The target is an HPr domain-containing protein from Fictibacillus.

Target sequence: MKNISSRSYSANGKITAAKAMSILKTAHKYKNKVFISREGMTLPAQQLASLVSFFLTLKEGESFLVIAEGRDADAFLDHLHHQFQ

Starting nanobody, numbered sequentially along the chain: QVQLVESGGGLVQAGGSLRLSCAVSGRTLSTLIMGWFRQAPGKEREFVAGIVSLVDRSYVADSAKGRFTISRDNAKNSVYLQMDSLKPEDTALYYCAARELSEEGNIRREEDYRYWGQGTQVTVSS

Predicted starting complex, target first:
Amino acid sequence: MKNISSRSYSANGKITAAKAMSILKTAHKYKNKVFISREGMTLPAQQLASLVSFFLTLKEGESFLVIAEGRDADAFLDHLHHQFQ
Amino acid sequence: QVQLVESGGGLVQAGGSLRLSCAVSGRTLSTLIMGWFRQAPGKEREFVAGIVSLVDRSYVADSAKGRFTISRDNAKNSVYLQMDSLKPEDTALYYCAARELSEEGNIRREEDYRYWGQGTQVTVSS
């Protein structure tokens, strides 16, 4: 069943290009449409370069929002939670 | 504080159309997930449609799919429920609801919605 879910995450520690790639692969695997957002910046999680740029400009401890649309949106967000801990 | 004011309810014949509005004050739509719920006499309240205004993505419950459309107008800080091909079974008190986009939850779960309007009555006659 299709769903739209959201969750807030914190940047605890360095978020690398490898982690950004893993997020893209996971979003594709779950067949989710995914958006990431923070104050003044909202973008679809579709291109690695954009996602890496988003994370490189995050301050330590800054919160960002992930919005997932798809059948397994909650499972995707749960998986992502573990990656940012 | 966030306040939600519904309008547009009324009496309509089966097969007719009605447009509900929800005006939001105290918060910009872009920070919220908005939903429409309805409660028929003697039944539990159920999800009808919801929208994430920030990214303009929406979901409509199966019972209303193809007949109801949810939309938003950021300039008026309002959301709308366009209801077409109305049936007597659509008779209910319709509520606008909102929750923080930053809080954990999903668009269909009633328990995740923090702010609620007073409701607007929709009555569909045979």

All structures and binding effects described here are predicted by computation, not measured in a laboratory.

The first round mutates the binder's Arg109 to Tyr, and the model says the interface is about as strong as before. This CDR3 arginine only grazes Asp74, on a target helix, and tyrosine does the same. Removing the positive charge probably costs little because the contact is so marginal. The starting nanobody remains the working design.

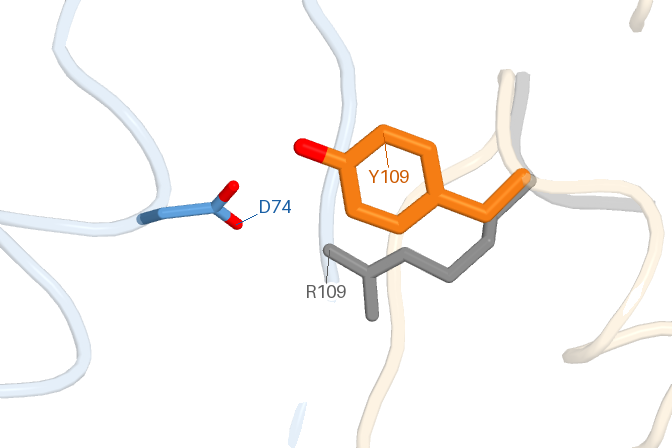
Arg109 to Tyr beside target Asp74, with the old side chain in gray, the new one in orange and target residues in blue. Each close-up shows one of several predicted models, with close polar atoms joined by dashes; some don't hold up in repeat predictions, and the text doesn't count them.

As for Gly105 to Tyr, also in CDR3, the binder is predicted to bind about as well as before. Glycine makes a backbone-to-backbone hydrogen bond with Ser6, on a target strand. Tyrosine keeps it and lies against target Ile4, Ser5 and Ser6, while the binder's Tyr59 picks up Ile4 and Glu69 and its Arg57 slips off Lys33. There is evidently room for a ring, but the extra contact brings no net gain, and glycine stays.

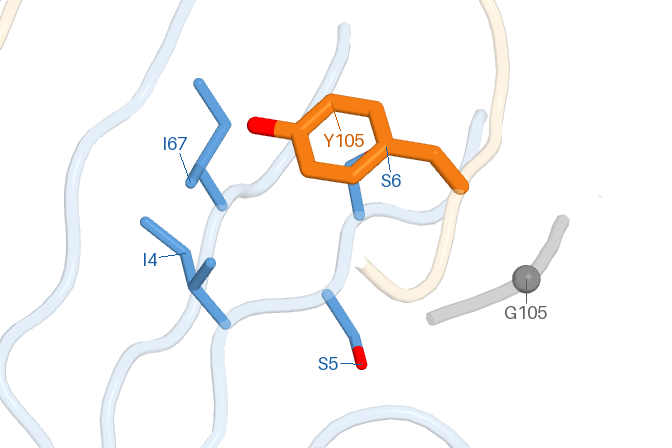
Gly105 to Tyr, with target Ile4, Ser5, Ser6 and Ile67.

Next the binder carries Arg57 to Tyr, which is predicted to bind far worse than the working design. In CDR2, arginine forms a salt bridge with target Glu69 and rests against Lys33 and Phe35, despite the nearby positive charges of Lys2 and Lys33. The tyrosine variant cannot be placed reliably on the target. A plausible inference is that the site needs arginine's long reach and charged tip, which a neutral ring cannot supply. The mutation is dropped.

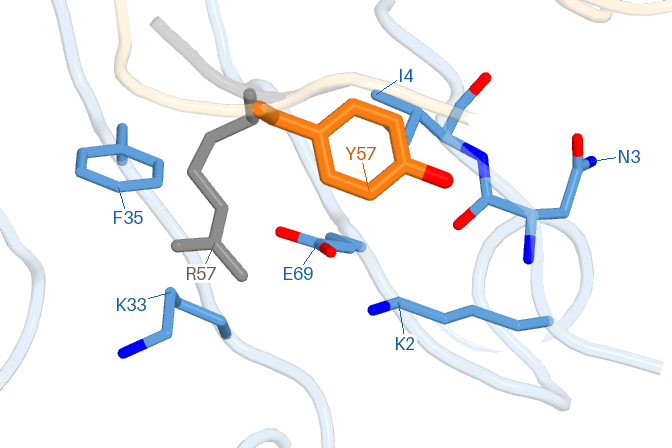
Arg57 to Tyr, with the variant laid onto the earlier design's pose near target Lys2, Lys33, Phe35 and Glu69.

With Asn106 to Pro in place, the target is predicted to be engaged as well as by the working design. Both residues merely brush target Asn3, Ile4, Ser5 and Asp74. Proline restricts the backbone and has no amide hydrogen to donate, but this point in CDR3 seems to accept that. The working design is unchanged.

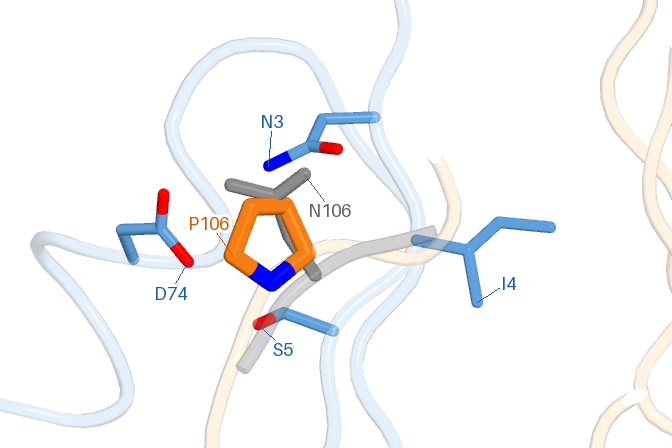
Asn106 to Pro, with target Asn3, Ile4, Ser5 and Asp74.

The following round looks at Arg109 to Thr, and the predicted call is no real effect on binding. The short threonine gives up even the faint contact that arginine has with target Asp74. Together with the tyrosine result, this suggests that the side chain contributes little here. Arginine is retained.

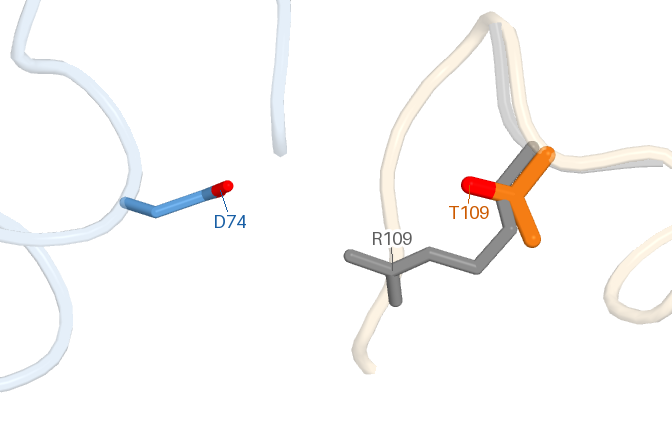
Arg109 to Thr, with target Asp74.

It seems from the prediction that the variant with Thr28 to Pro and Ser53 to Ala binds more strongly than the working design. Neither position, in CDR1 and CDR2 respectively, touches the target consistently before or after, so contacts do not explain the gain. Proline can stiffen a loop and alanine removes a hydroxyl, either of which might favor a useful loop shape, but their effects cannot be separated. Both mutations enter the working design.

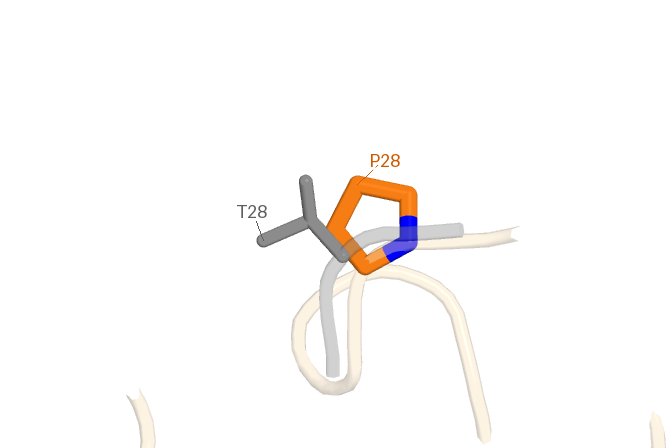
Thr28 to Pro, with no target residue close enough to be drawn.

For Glu104 to Leu together with Gly105 to Asn, the model says the interface holds at about the same strength. The binder's glutamate has a salt bridge with target Arg7 but also sits near the negative Asp78. Leucine loses both attraction and repulsion, settles against Ile4 and takes over the backbone pairing with Ser6. Asparagine hydrogen bonds to target Asn3, Ser5 and Arg7, while the binder's Arg57, Tyr59 and Leu101 lose some packing. Gains and losses apparently balance, and neither mutation is kept.

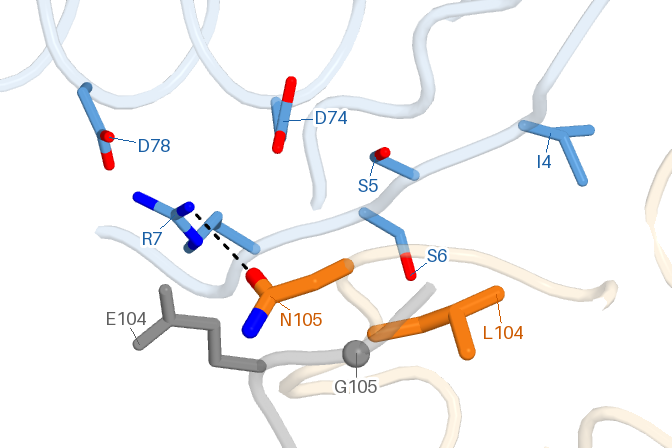
Glu104 to Leu and Gly105 to Asn, with target Ile4, Ser5, Ser6, Arg7, Asp74 and Asp78.

As for Val52 to Ile combined with Ser102 to Gln, predicted binding ends up worse. Both original residues, in CDR2 and CDR3, only skim the target. Isoleucine now packs against its Ile4, glutamine hydrogen bonds to its Ser37, and the binder's Glu104 reaches Ser8. However, the binder's Val55 and Leu101 both leave target Ile67, and Leu101 loses its backbone hydrogen bond to Ser6. The larger side chains may displace their neighbors, though neither can be singled out. Both are discarded.

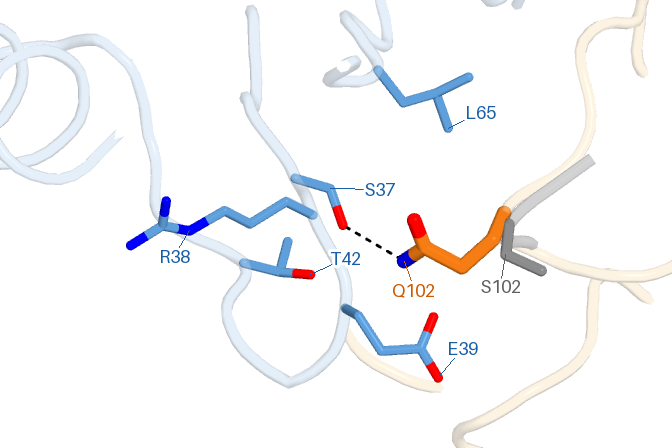
Ser102 to Gln, with the old binder laid onto the new pose near target Ser37, Thr42 and Leu65.

Here the binder carries Val52 to Met alone, and it is predicted to underperform the working design. Methionine reaches across target Ile4, Phe35 and Ile67, a hydrophobic patch that should suit it. Yet Val55 again comes off Ile67, and Leu101 loses both its bond to Ser6 and its packing on Leu65. New contacts from the binder's Glu104 and Gly105 do not compensate. The recurring losses suggest that extra bulk at position 52 unsettles the surrounding fit, so valine stays.

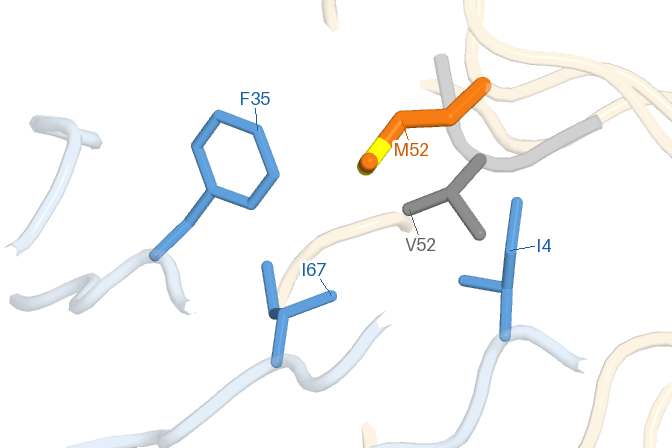
Val52 to Met, with target Ile4, Phe35 and Ile67.

With Gly105 to Gln and Asn106 to Ser in place, the modelled engagement of the target is far worse, and no dependable pose emerges. In the current working design, Gly105 pairs with the backbone of target Ser6, and Asn106 now hydrogen bonds to Asn3 and Asp74. The shorter serine may fail to reach those partners. Still, both positions have tolerated other substitutions, so the cause remains uncertain. The pair is not carried forward.

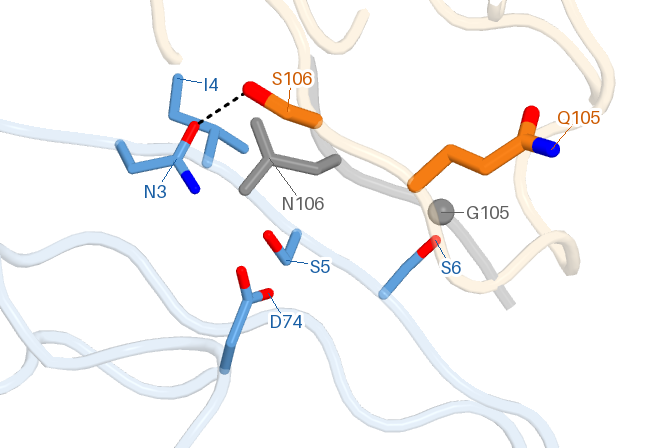
Gly105 to Gln and Asn106 to Ser, with target Asn3, Ile4, Ser5, Ser6 and Asp74.

Another round looks at Arg57 to Leu with Ile107 to Leu, and the predicted call is greatly reduced binding. The model again finds no convincing placement. Leucine at 57 cannot replace the salt bridge to target Glu69, and the change at 107 reshapes a CDR3 residue that packs on Ile4 and pairs with its backbone. The earlier tyrosine result makes the lost arginine the likelier cause, but the mutation at 107 is not tested alone. Both original residues stay.

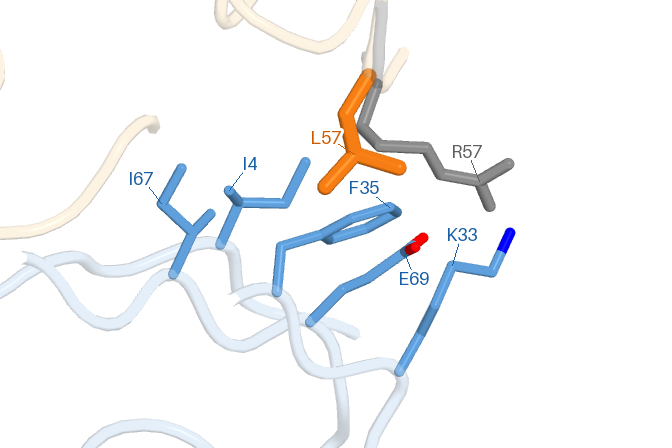
Arg57 to Leu, with target Ile4, Lys33, Phe35, Ile67 and Glu69.

It seems that the Glu104 to Arg variant, as modelled, binds more strongly than the working design. Reversing the charge swaps partners: glutamate bridges to target Arg7 and sits unfavorably near Asp78, whereas arginine bridges to Asp78 and still packs against Arg7 despite their shared charge. The binder's Arg57 also loses its packing on Lys33. Since neutral leucine brought no gain in its paired trial, the new bridge to the helix probably matters more than simply removing a repulsion. Arg104 joins the working design.

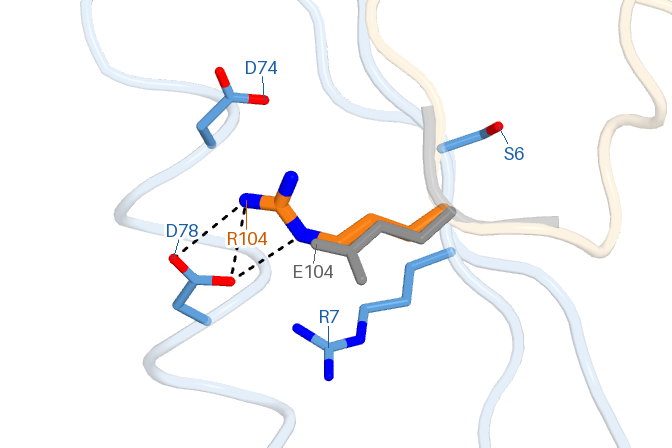
Glu104 to Arg, with target Ser6, Arg7, Asp74 and Asp78.

For Ile33 to Met, the model says the interface becomes stronger. In CDR1, isoleucine makes only glancing contact with target Ser6, while methionine packs against Ile4 and Ser5. Its longer, unbranched side chain probably bridges a gap to the strand. The binder's Leu101 loses contact with target Ile67, apparently an affordable cost. Met33 is carried forward.

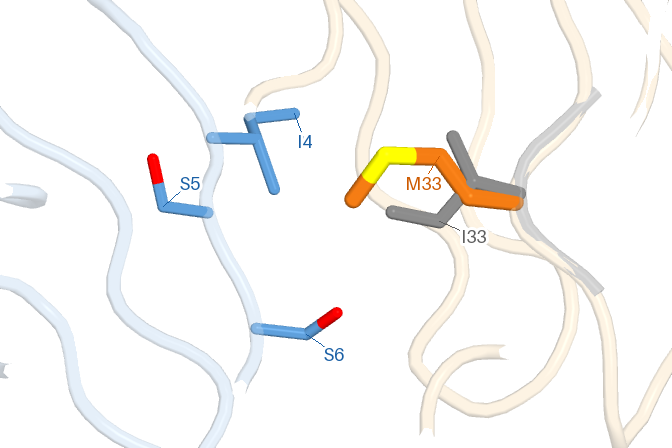
Ile33 to Met, with target Ile4, Ser5 and Ser6.

As for Met33 to Ile along with Gly105 to Ser, the binder is predicted to bind worse. The restored isoleucine only grazes target Ile4 and no longer packs on Ser5. Serine keeps the backbone pairing with target Ser6 and adds a side-chain hydrogen bond to it, while the binder's Arg99 loses its own bond to that residue. The decline fits with undoing the previous round's gain, although serine may also play a part. The working design keeps Met33 and Gly105.

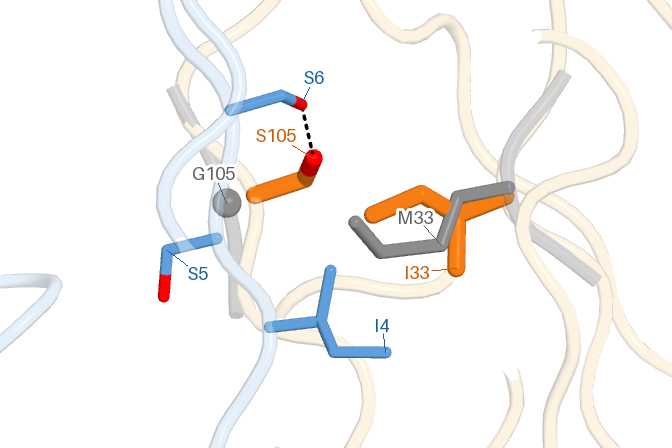
Met33 to Ile and Gly105 to Ser, with target Ile4, Ser5 and Ser6.

This time the binder carries Arg109 to Gln, which matches the working design in predicted binding. By now Arg109 forms a salt bridge with target Asp74. Glutamine makes no lasting contact, while the binder's Ser102 gains a backbone hydrogen bond to target Ser8. Either that bond compensates or the bridge is worth little, as the earlier tolerance at this position would suggest. Arginine remains.

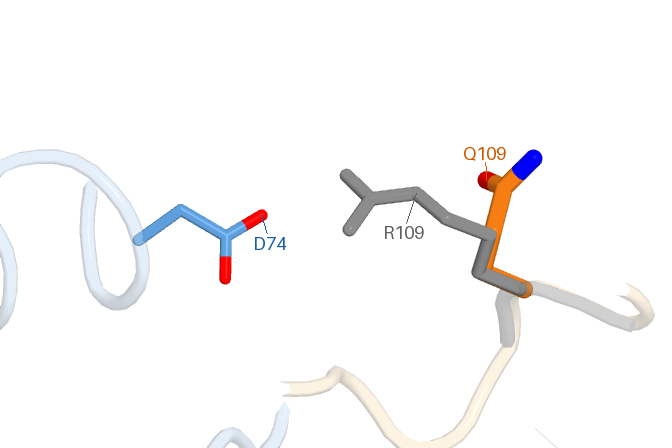
Arg109 to Gln, with target Asp74.

With Gly105 to Ala in place, the target is predicted to be engaged about as well as by the working design. The backbone pairing with target Ser6 survives, as expected for a bond that needs no side chain. The binder's Met33 loses contact with target Ile4, and Arg99 its hydrogen bond to Ser6, without evident penalty. Alanine is not adopted.

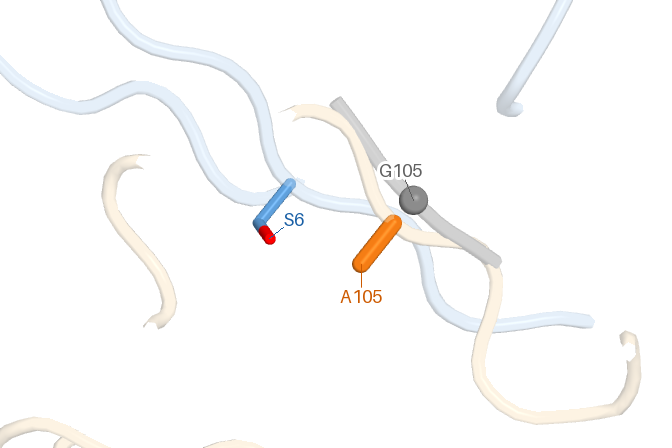
Gly105 to Ala, with target Ser6.

The best design overall carries Thr28 to Pro, Ile33 to Met, Ser53 to Ala and Glu104 to Arg. It is predicted to bind far better than the starting nanobody, with a confidently modelled interface.

Final sequence: QVQLVESGGGLVQAGGSLRLSCAVSGRPLSTLMMGWFRQAPGKEREFVAGIVALVDRSYVADSAKGRFTISRDNAKNSVYLQMDSLKPEDTALYYCAARELSERGNIRREEDYRYWGQGTQVTVSS

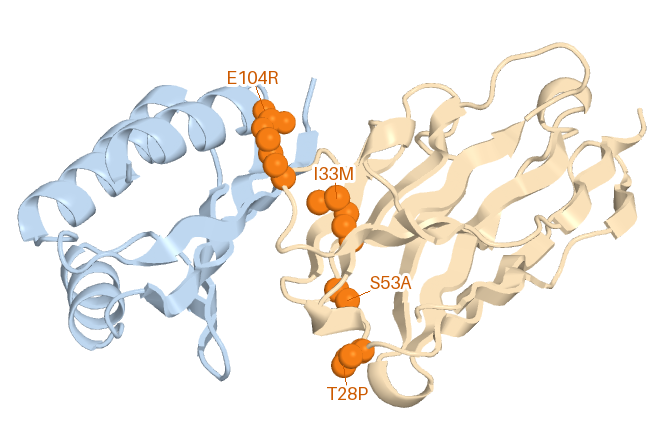
The whole final complex, with the target in pale blue, the binder in pale orange and side chains that differ from the start as orange spheres.

The predictions favor a binder whose CDR3 runs along the target's first strand, with the backbones of Ile107, Gly105 and Ser102 pairing with target Ile4, Ser6 and Ser8. A flexible hydrophobic methionine at binder position 33 packs against the same strand, while Val55 and Leu101 cover the hydrophobic patch of target Phe35, Ile67 and Leu65. Arginine is favored at 57, facing target Glu69, and at 104, facing Asp78, even with positive target residues nearby. Asn106, bonded to target Asn3 and Asp74, is worth retaining, as are Pro28 and Ala53, whose joint benefit is unexplained.

Position 109 accepts varied side chains, and 105 accepts alanine or tyrosine, all without predicted gain. The predictions argue against replacing Arg57 with a neutral residue, enlarging Val52, or combining Gln105 with Ser106. On this target, added contacts appear to help only when they leave most of the surrounding fit in place.